The starting design is an antibody Fv that sits against a helix and neighboring strands and loops of its target, a DUF2922 domain-containing protein from Lacticaseibacillus nasuensis.

Target sequence: MQTLQLIFTDTNGGRRVLSLARAEAPDADVIRQAMQAIADTKLFKKDDNVIYATPVAANGVVTETHALYLA

Starting design: VH: QVQLQQSGAEVKKPGESLKISCEASGYDLTYLRIGWVRQMPGKGLEWMGIIYISDSDTRYSPPFQGQVTITADRSITTAYLEWSSLKASDTAMYYCARFPPDGGKGDSDPWGQGTLVTVSS VL: DIQMTQSPDSLAVSLGERATINCESSQTLRFLGGLVNALAWYQQKPGQPPKLLISWATLRASGVPDRFSGSGSGTSFTLTISSLQAEDVAVYYCQQFSSYPYTFGQGTRLEIK

Numbering runs sequentially along each chain. Binder residues are marked heavy or light, and all others belong to the target.

Light F31, L32, L35 and V36, in CDR-L1, cover a nonpolar surface that includes target L18, L20, V30, A34, I38 and F44. Light W56 and L59, in CDR-L2, lie along the target helix between Q33 and T41. Heavy R33 forms salt bridges with D27 and D29, heavy Y31 rests against D29, and heavy P100 meets V30.

All structures and effects here are computed rather than measured, with each outcome reflecting how a predicted interface is rated.

## Round 1

Problem: What does heavy Y52R do in CDR-H2?

Solution: The mutation is computed to be favorable and gives the current lead. The tyrosine has no consistent target contact, whereas arginine forms a salt bridge with D27. A second positive group beside this acidic loop residue probably explains the gain.

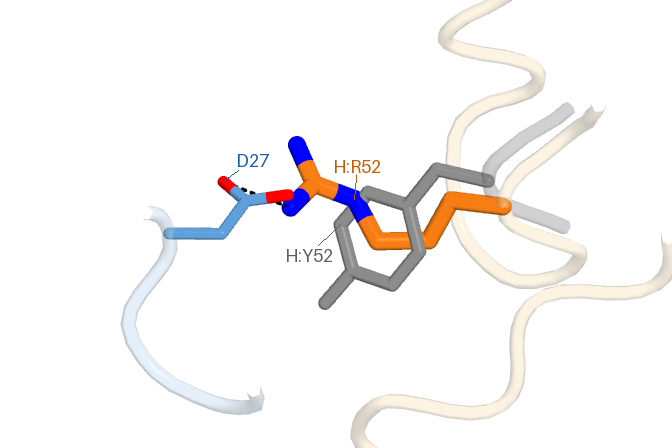
Heavy Y52R beside target D27, with the old side chain gray, the new one orange and the target blue. In every panel, a dashed line is a polar contact in that particular model; the description keeps to bonds found in a majority of the models.

## Round 2

Problem: How does heavy Y31S fare together with light L35Y?

Solution: The pair is computed to be favorable, and both join the current lead. Heavy S31 keeps the contact with D29. Light Y35 retains L18, I38 and F44 and also reaches target Y52. The larger ring may cover this patch better, but neither mutation is tested alone.

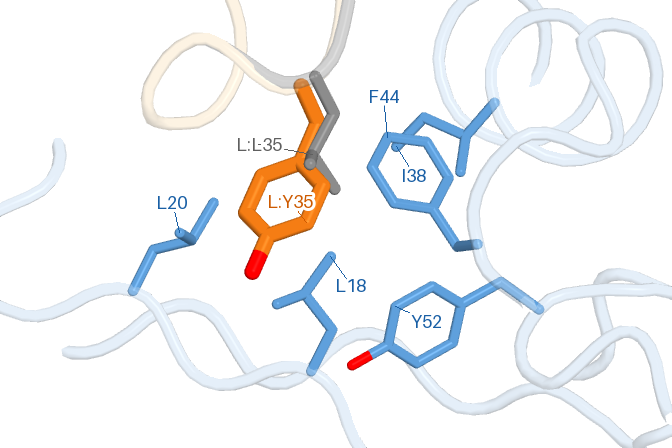
Light L35Y among target L18, L20, I38, F44 and Y52.

## Round 3

Problem: What follows from heavy K105Q with light F31Y/Y35L?

Solution: The computed effect is strongly unfavorable, so the current lead stays. Heavy 105 has no stable contact in either form. Light Y31 still meets P26, V30 and A34, light L35 gives up target Y52, and the binder shifts position. The added hydroxyl and the lost ring could both contribute.

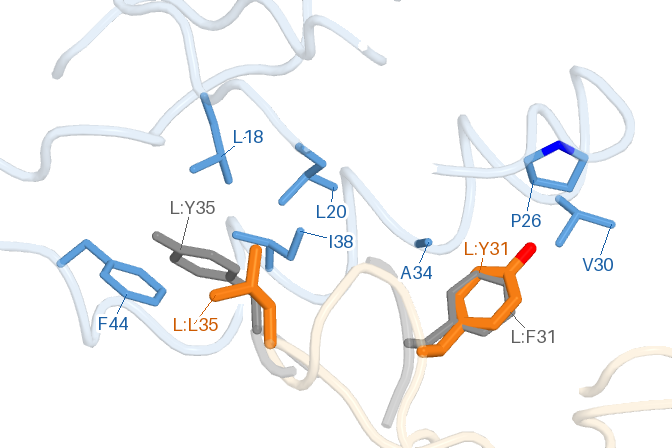
Light F31Y/Y35L with target L18, P26, V30, A34, I38 and F44.

## Round 4

Problem: How does the design respond to light L32R/Y35L/L59V?

Solution: This set is computed to be strongly unfavorable and is dropped. In the current lead, light L32 lies against L6, L20 and A34, and light L59 against A37, D40 and T41. The variant cannot be placed reliably on the target. A charge among nonpolar residues is a plausible cause, though not an isolated one.

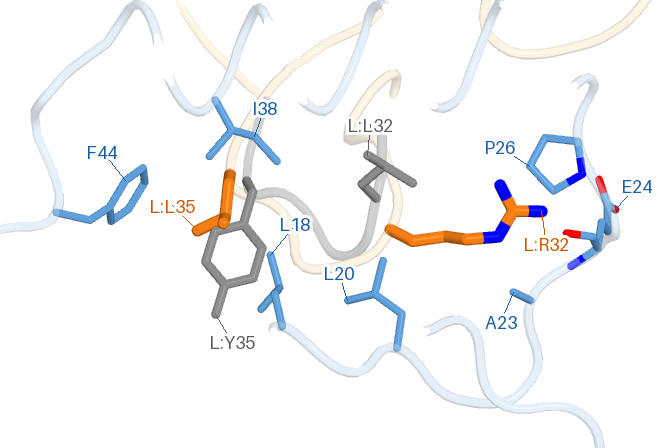
Light L32R/Y35L with target L18, L20, I38 and F44.

## Round 5

Problem: What happens with heavy P100Q and light F31M/Y35V?

Solution: Together they are computed to be highly unfavorable, and none is kept. Heavy Q100 loses V30, light M31 holds only V30, and light V35 only I38. Heavy S31 also leaves D29, and light V36 leaves A37. The cost probably comes from thinner packing across the interface.

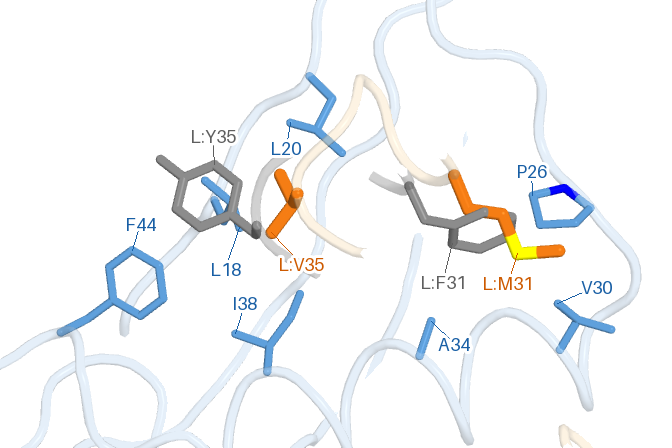
Light F31M/Y35V with target L18, P26, V30, A34, I38 and F44.

## Round 6

Problem: What does light F31H do alone?

Solution: It is computed to be strongly unfavorable, so phenylalanine stays. Histidine only grazes P26, V30 and A34, where the phenyl ring sits snugly, and heavy P100 loses V30. This nonpolar patch appears poorly suited to a smaller, more polar ring.

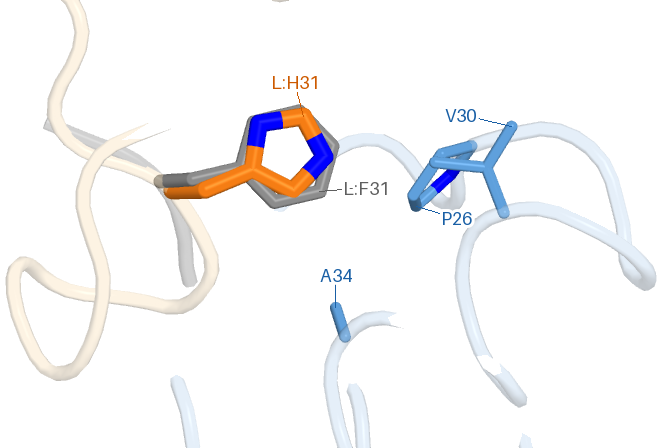
Light F31H against target P26, V30 and A34.

## Round 7

Problem: How do heavy R33G and light L32M work together?

Solution: The computed outcome is highly unfavorable, and the current lead stands. Methionine keeps the leucine's contacts and adds L4 and I31, but glycine removes the salt bridges to D27 and D29. Heavy R98 also nears the like-charged R32, and light F31 leaves P26. Lost charge pairing may outweigh the extra packing.

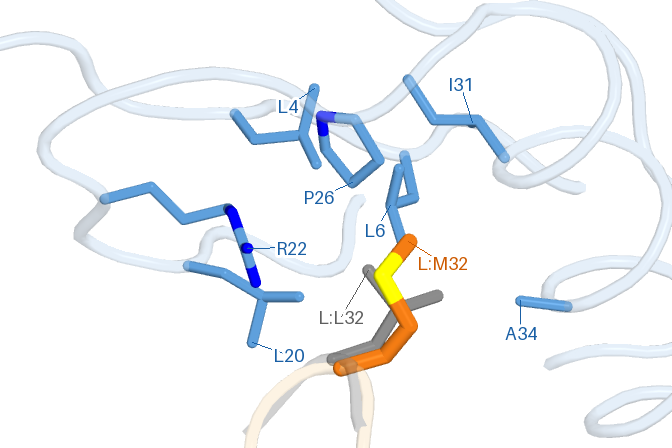
Light L32M among target L4, L6, L20, I31 and A34.

## Round 8

Problem: What is the effect of light G33D/Y35S/L59M?

Solution: It is computed to be roughly neutral and is not adopted. Light S35 keeps only F44, and light M59 only A37. However, light D33 reaches L18 and I38, where glycine merely brushes L20, and may partly stand in for the missing ring. Around D29, heavy S31 trades packing for a hydrogen bond to the target backbone, heavy R33 loses its bridge, and the like-charged heavy D102 draws near.

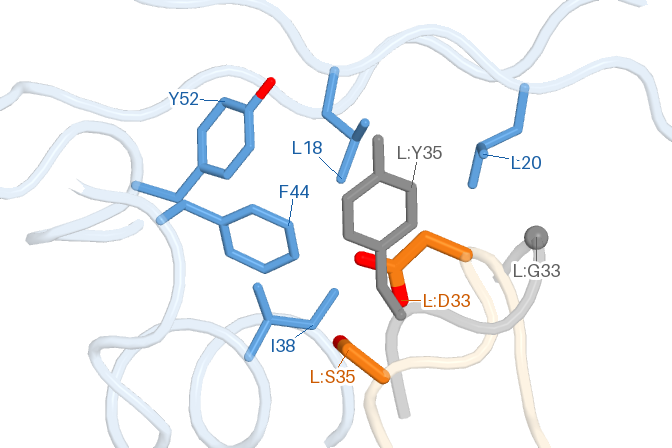
Light G33D/Y35S with target L18, L20, I38, F44 and Y52.

## Round 9

Problem: Where does light L32V/Y35D take the design?

Solution: The pair is computed to be strongly unfavorable and is discarded. No dependable arrangement emerges, so the new contacts are unknown. Valine shortens the side chain facing L6, L20 and A34, while aspartate puts a charge where a ring covers L18, I38 and F44. Either could be costly.

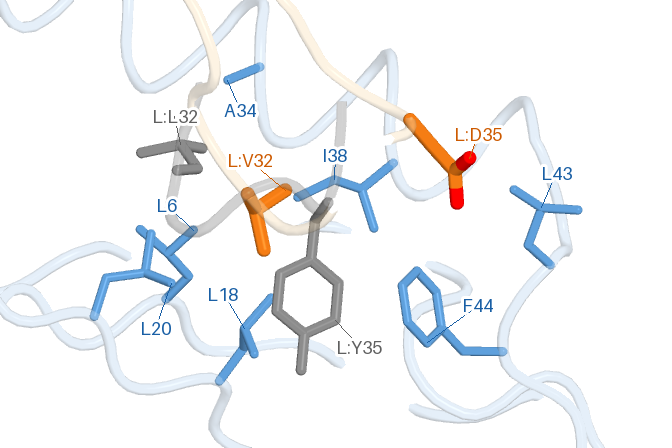
Light L32V/Y35D with target L6, L18, L20, A34, I38 and F44.

## Round 10

Problem: What does light Y35N do by itself?

Solution: Its computed effect is strongly unfavorable, and tyrosine remains. Without the ring against L18, I38, F44 and target Y52, the binder's placement becomes uncertain. A small polar residue probably leaves this patch uncovered. Serine is tolerated in round 8, but there a neighbor takes over some contacts.

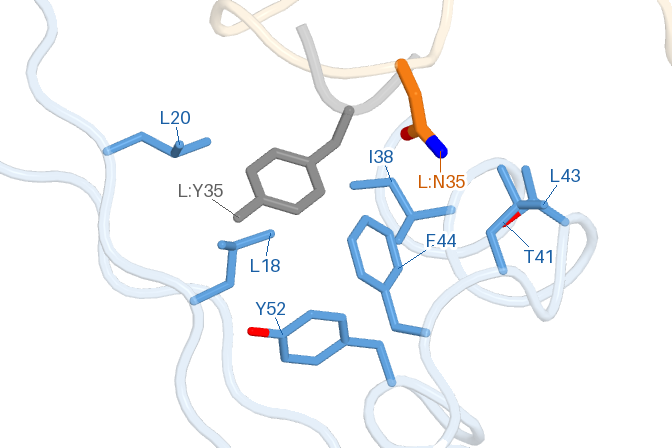
Light Y35N near target L18, I38, F44 and Y52.

## Round 11

Problem: How does heavy D102E fare in CDR-H3?

Solution: The mutation is computed to make little difference, so aspartate stays. Aspartate only skims Q33, whereas the longer glutamate hydrogen-bonds to it and forms a salt bridge with R32. Heavy P100 also engages Q33. The contacts do not explain the lack of gain.

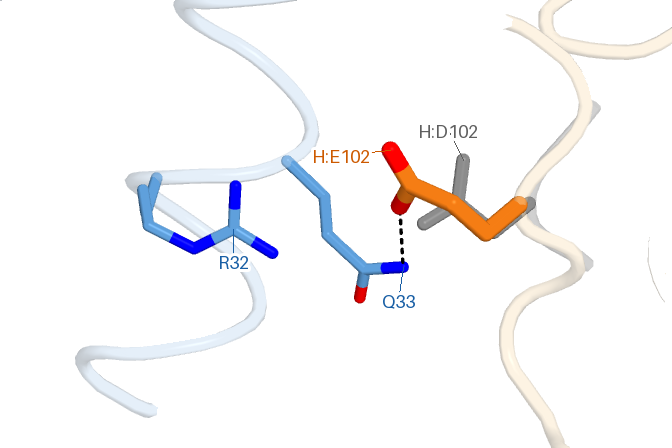
Heavy D102E beside target R32 and Q33.

## Round 12

Problem: What comes of heavy R33N with light W56I/Y100M?

Solution: The combination is computed to be highly unfavorable and is set aside. It removes the arginine pairing with D27 and D29, the tryptophan covering Q33, A34 and A37, and a tyrosine just within reach of D27. The variant has no trustworthy placement, and the cause cannot be narrowed to one mutation.

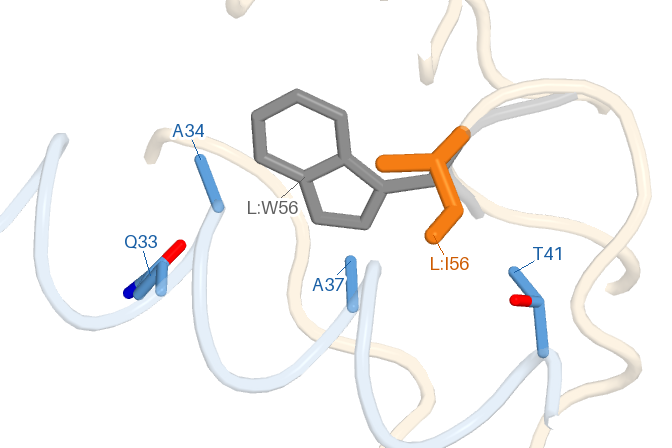
Light W56I, laid onto the earlier design's pose, with target Q33, A34, A37 and T41.

## Round 13

Problem: What happens with light W56F?

Solution: This swap is computed to be unfavorable, and tryptophan is retained. Phenylalanine meets the same Q33, A34 and A37, but light F31 loses A34. Heavy S31 and R33 also let go of D29, which pairs with heavy R98 instead. The broader tryptophan ring may seat the binder better along the helix.

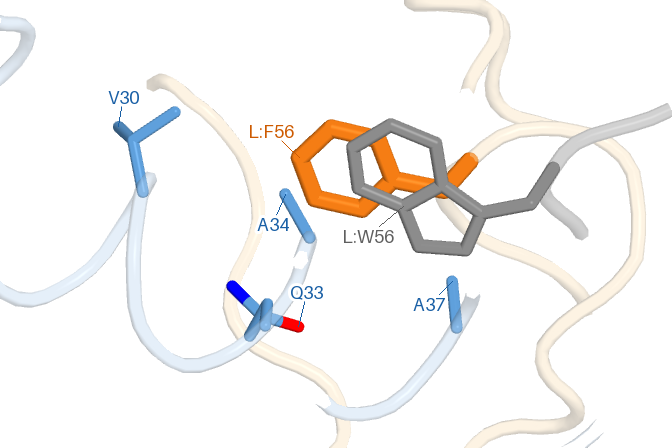
Light W56F against target V30, Q33, A34 and A37.

## Round 14

Problem: How does heavy S31L/P101D combine with light V36I?

Solution: The computed result is strongly unfavorable, leaving the current lead in place. Beforehand, heavy S31 touches D29, heavy P101 grazes Q33, and light V36 sits on A37 and I38. Afterward the arrangement is uncertain. Added bulk or the new negative charge might be responsible.

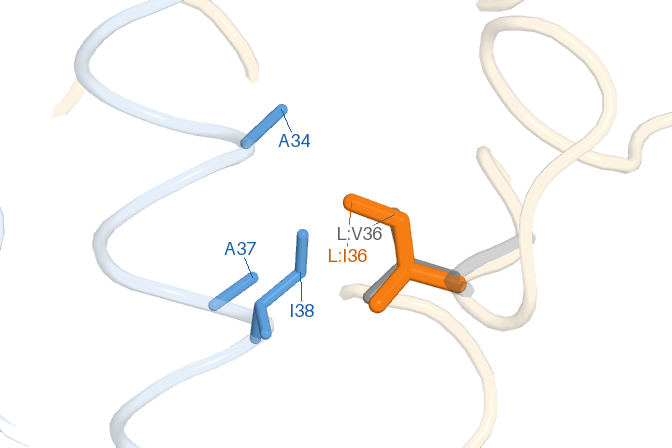
Light V36I, laid onto the earlier design's pose, with target A34, A37 and I38.

## Round 15

Problem: What does light L32K do on its own?

Solution: Lysine is computed to be strongly unfavorable, so leucine stays. A complex with leucine against L6, L20 and A34 gives way to one that cannot be modelled confidently. As with arginine in round 4, burying a charge here is the likely difficulty.

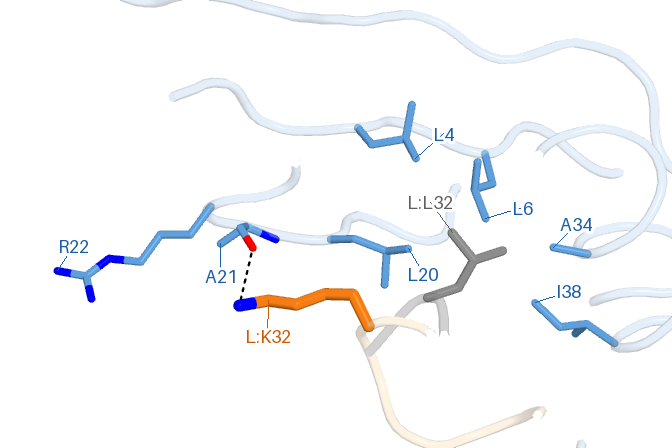
Light L32K near target L4, L6, L20, A34 and I38.

## Round 16

Problem: How does the interface respond to light V36M?

Solution: The change is computed to be highly unfavorable and is not kept. Methionine still contacts A37 and I38, but light Y35 trades I38 for L20, light L59 loses D40, and heavy P100 moves from V30 to Q33. The longer side chain seems to push the interface out of register.

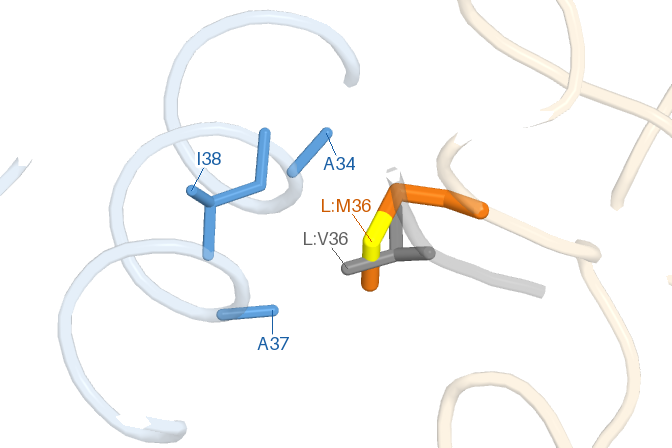
Light V36M against target A34, A37 and I38.

## Round 17

Problem: What results from heavy R52I with light Y35R?

Solution: The computed effect is unfavorable, and neither carries forward. Heavy R52 only brushes D27 in the current lead, as does isoleucine, which cannot pair with its charge. Light R35 keeps L18, I38 and F44, presumably through its long carbon chain, but loses target Y52, while light L32 gains I38. Preserved packing may limit the damage.

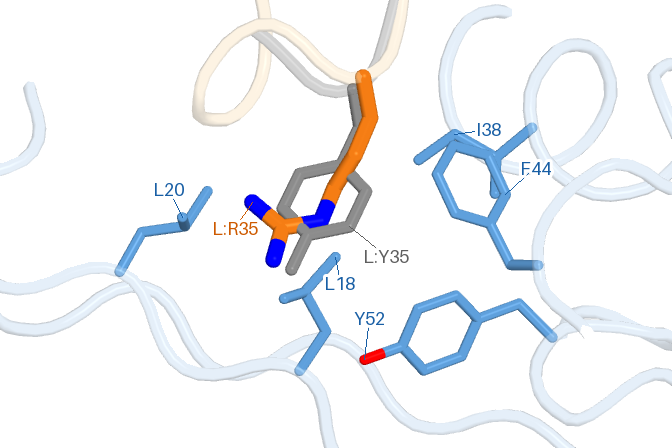
Light Y35R among target L18, L20, I38, F44 and Y52.

## Round 18

Problem: What do heavy P101H and light G33E/S98N do together?

Solution: They are computed to be favorable, and all enter the current lead. Light E33 rests on L20, which glycine hardly reaches. Heavy H101 still only grazes Q33, and light 98 has no lasting contact either way. Heavy R98 takes over the D29 salt bridge from heavy R33, though it nears the like-charged R32. The heavy P100 backbone hydrogen-bonds to Q33, and light L32 loses A34. No single mutation can be credited.

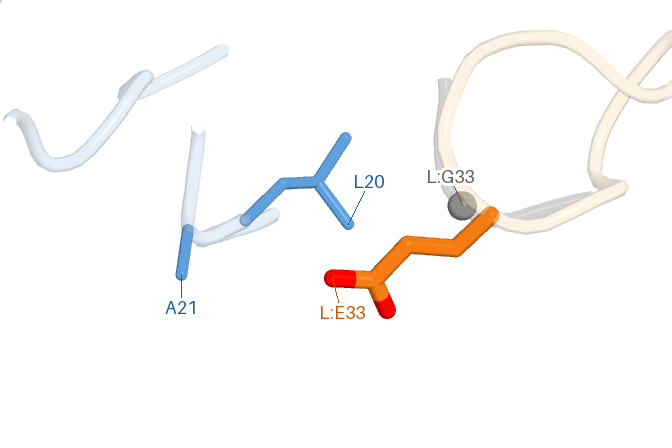
Light G33E beside target L20 and A21.

## The resulting design

The best design overall comes from round 18 and carries heavy Y31S/Y52R/P101H and light G33E/L35Y/S98N. Relative to the start, this set is computed to be strongly favorable, with moderate confidence in the predicted interface.

Final design: VH: QVQLQQSGAEVKKPGESLKISCEASGYDLTSLRIGWVRQMPGKGLEWMGIIRISDSDTRYSPPFQGQVTITADRSITTAYLEWSSLKASDTAMYYCARFPHDGGKGDSDPWGQGTLVTVSS VL: DIQMTQSPDSLAVSLGERATINCESSQTLRFLEGYVNALAWYQQKPGQPPKLLISWATLRASGVPDRFSGSGSGTSFTLTISSLQAEDVAVYYCQQFNSYPYTFGQGTRLEIK

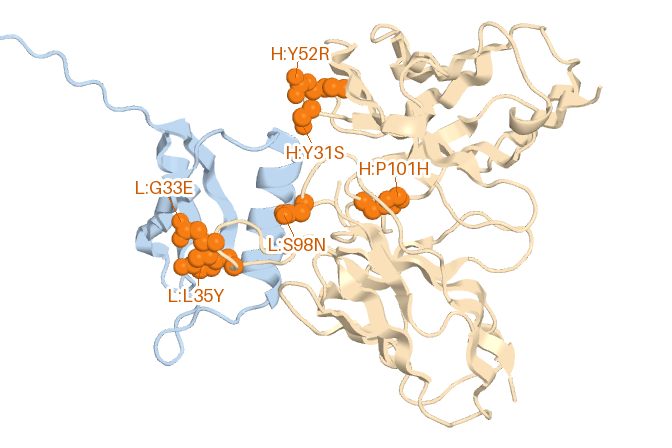
The whole final complex, with the target pale blue, the binder pale orange and side chains that differ from the start as orange spheres.

## What this target wants

The predictions favor close nonpolar packing from the light chain. Single mutations support phenylalanine at light 31 against P26, V30 and A34, leucine at light 32 against L20, compact valine at light 36 against A37 and I38, and tryptophan at light 56 along the helix. They also support tyrosine at light 35, covering L18, I38 and F44. Light 33 accepts an acidic side chain, although this is seen only in combinations.

From the heavy chain, the predictions favor arginines facing D27 and D29, at heavy 33, 52 and 98. Only the benefit at heavy 52 is isolated. Heavy P100 adds contact with V30 and Q33.

The predictions argue against positive charge at light 32, a polar ring at light 31, extra bulk at light 36, a smaller ring at light 56, and a small polar residue at light 35 with no neighbor to compensate. Variants lacking heavy R33 also fare poorly, though each carries other mutations. Extra polar contacts at target R32 and Q33 do not by themselves improve predicted binding.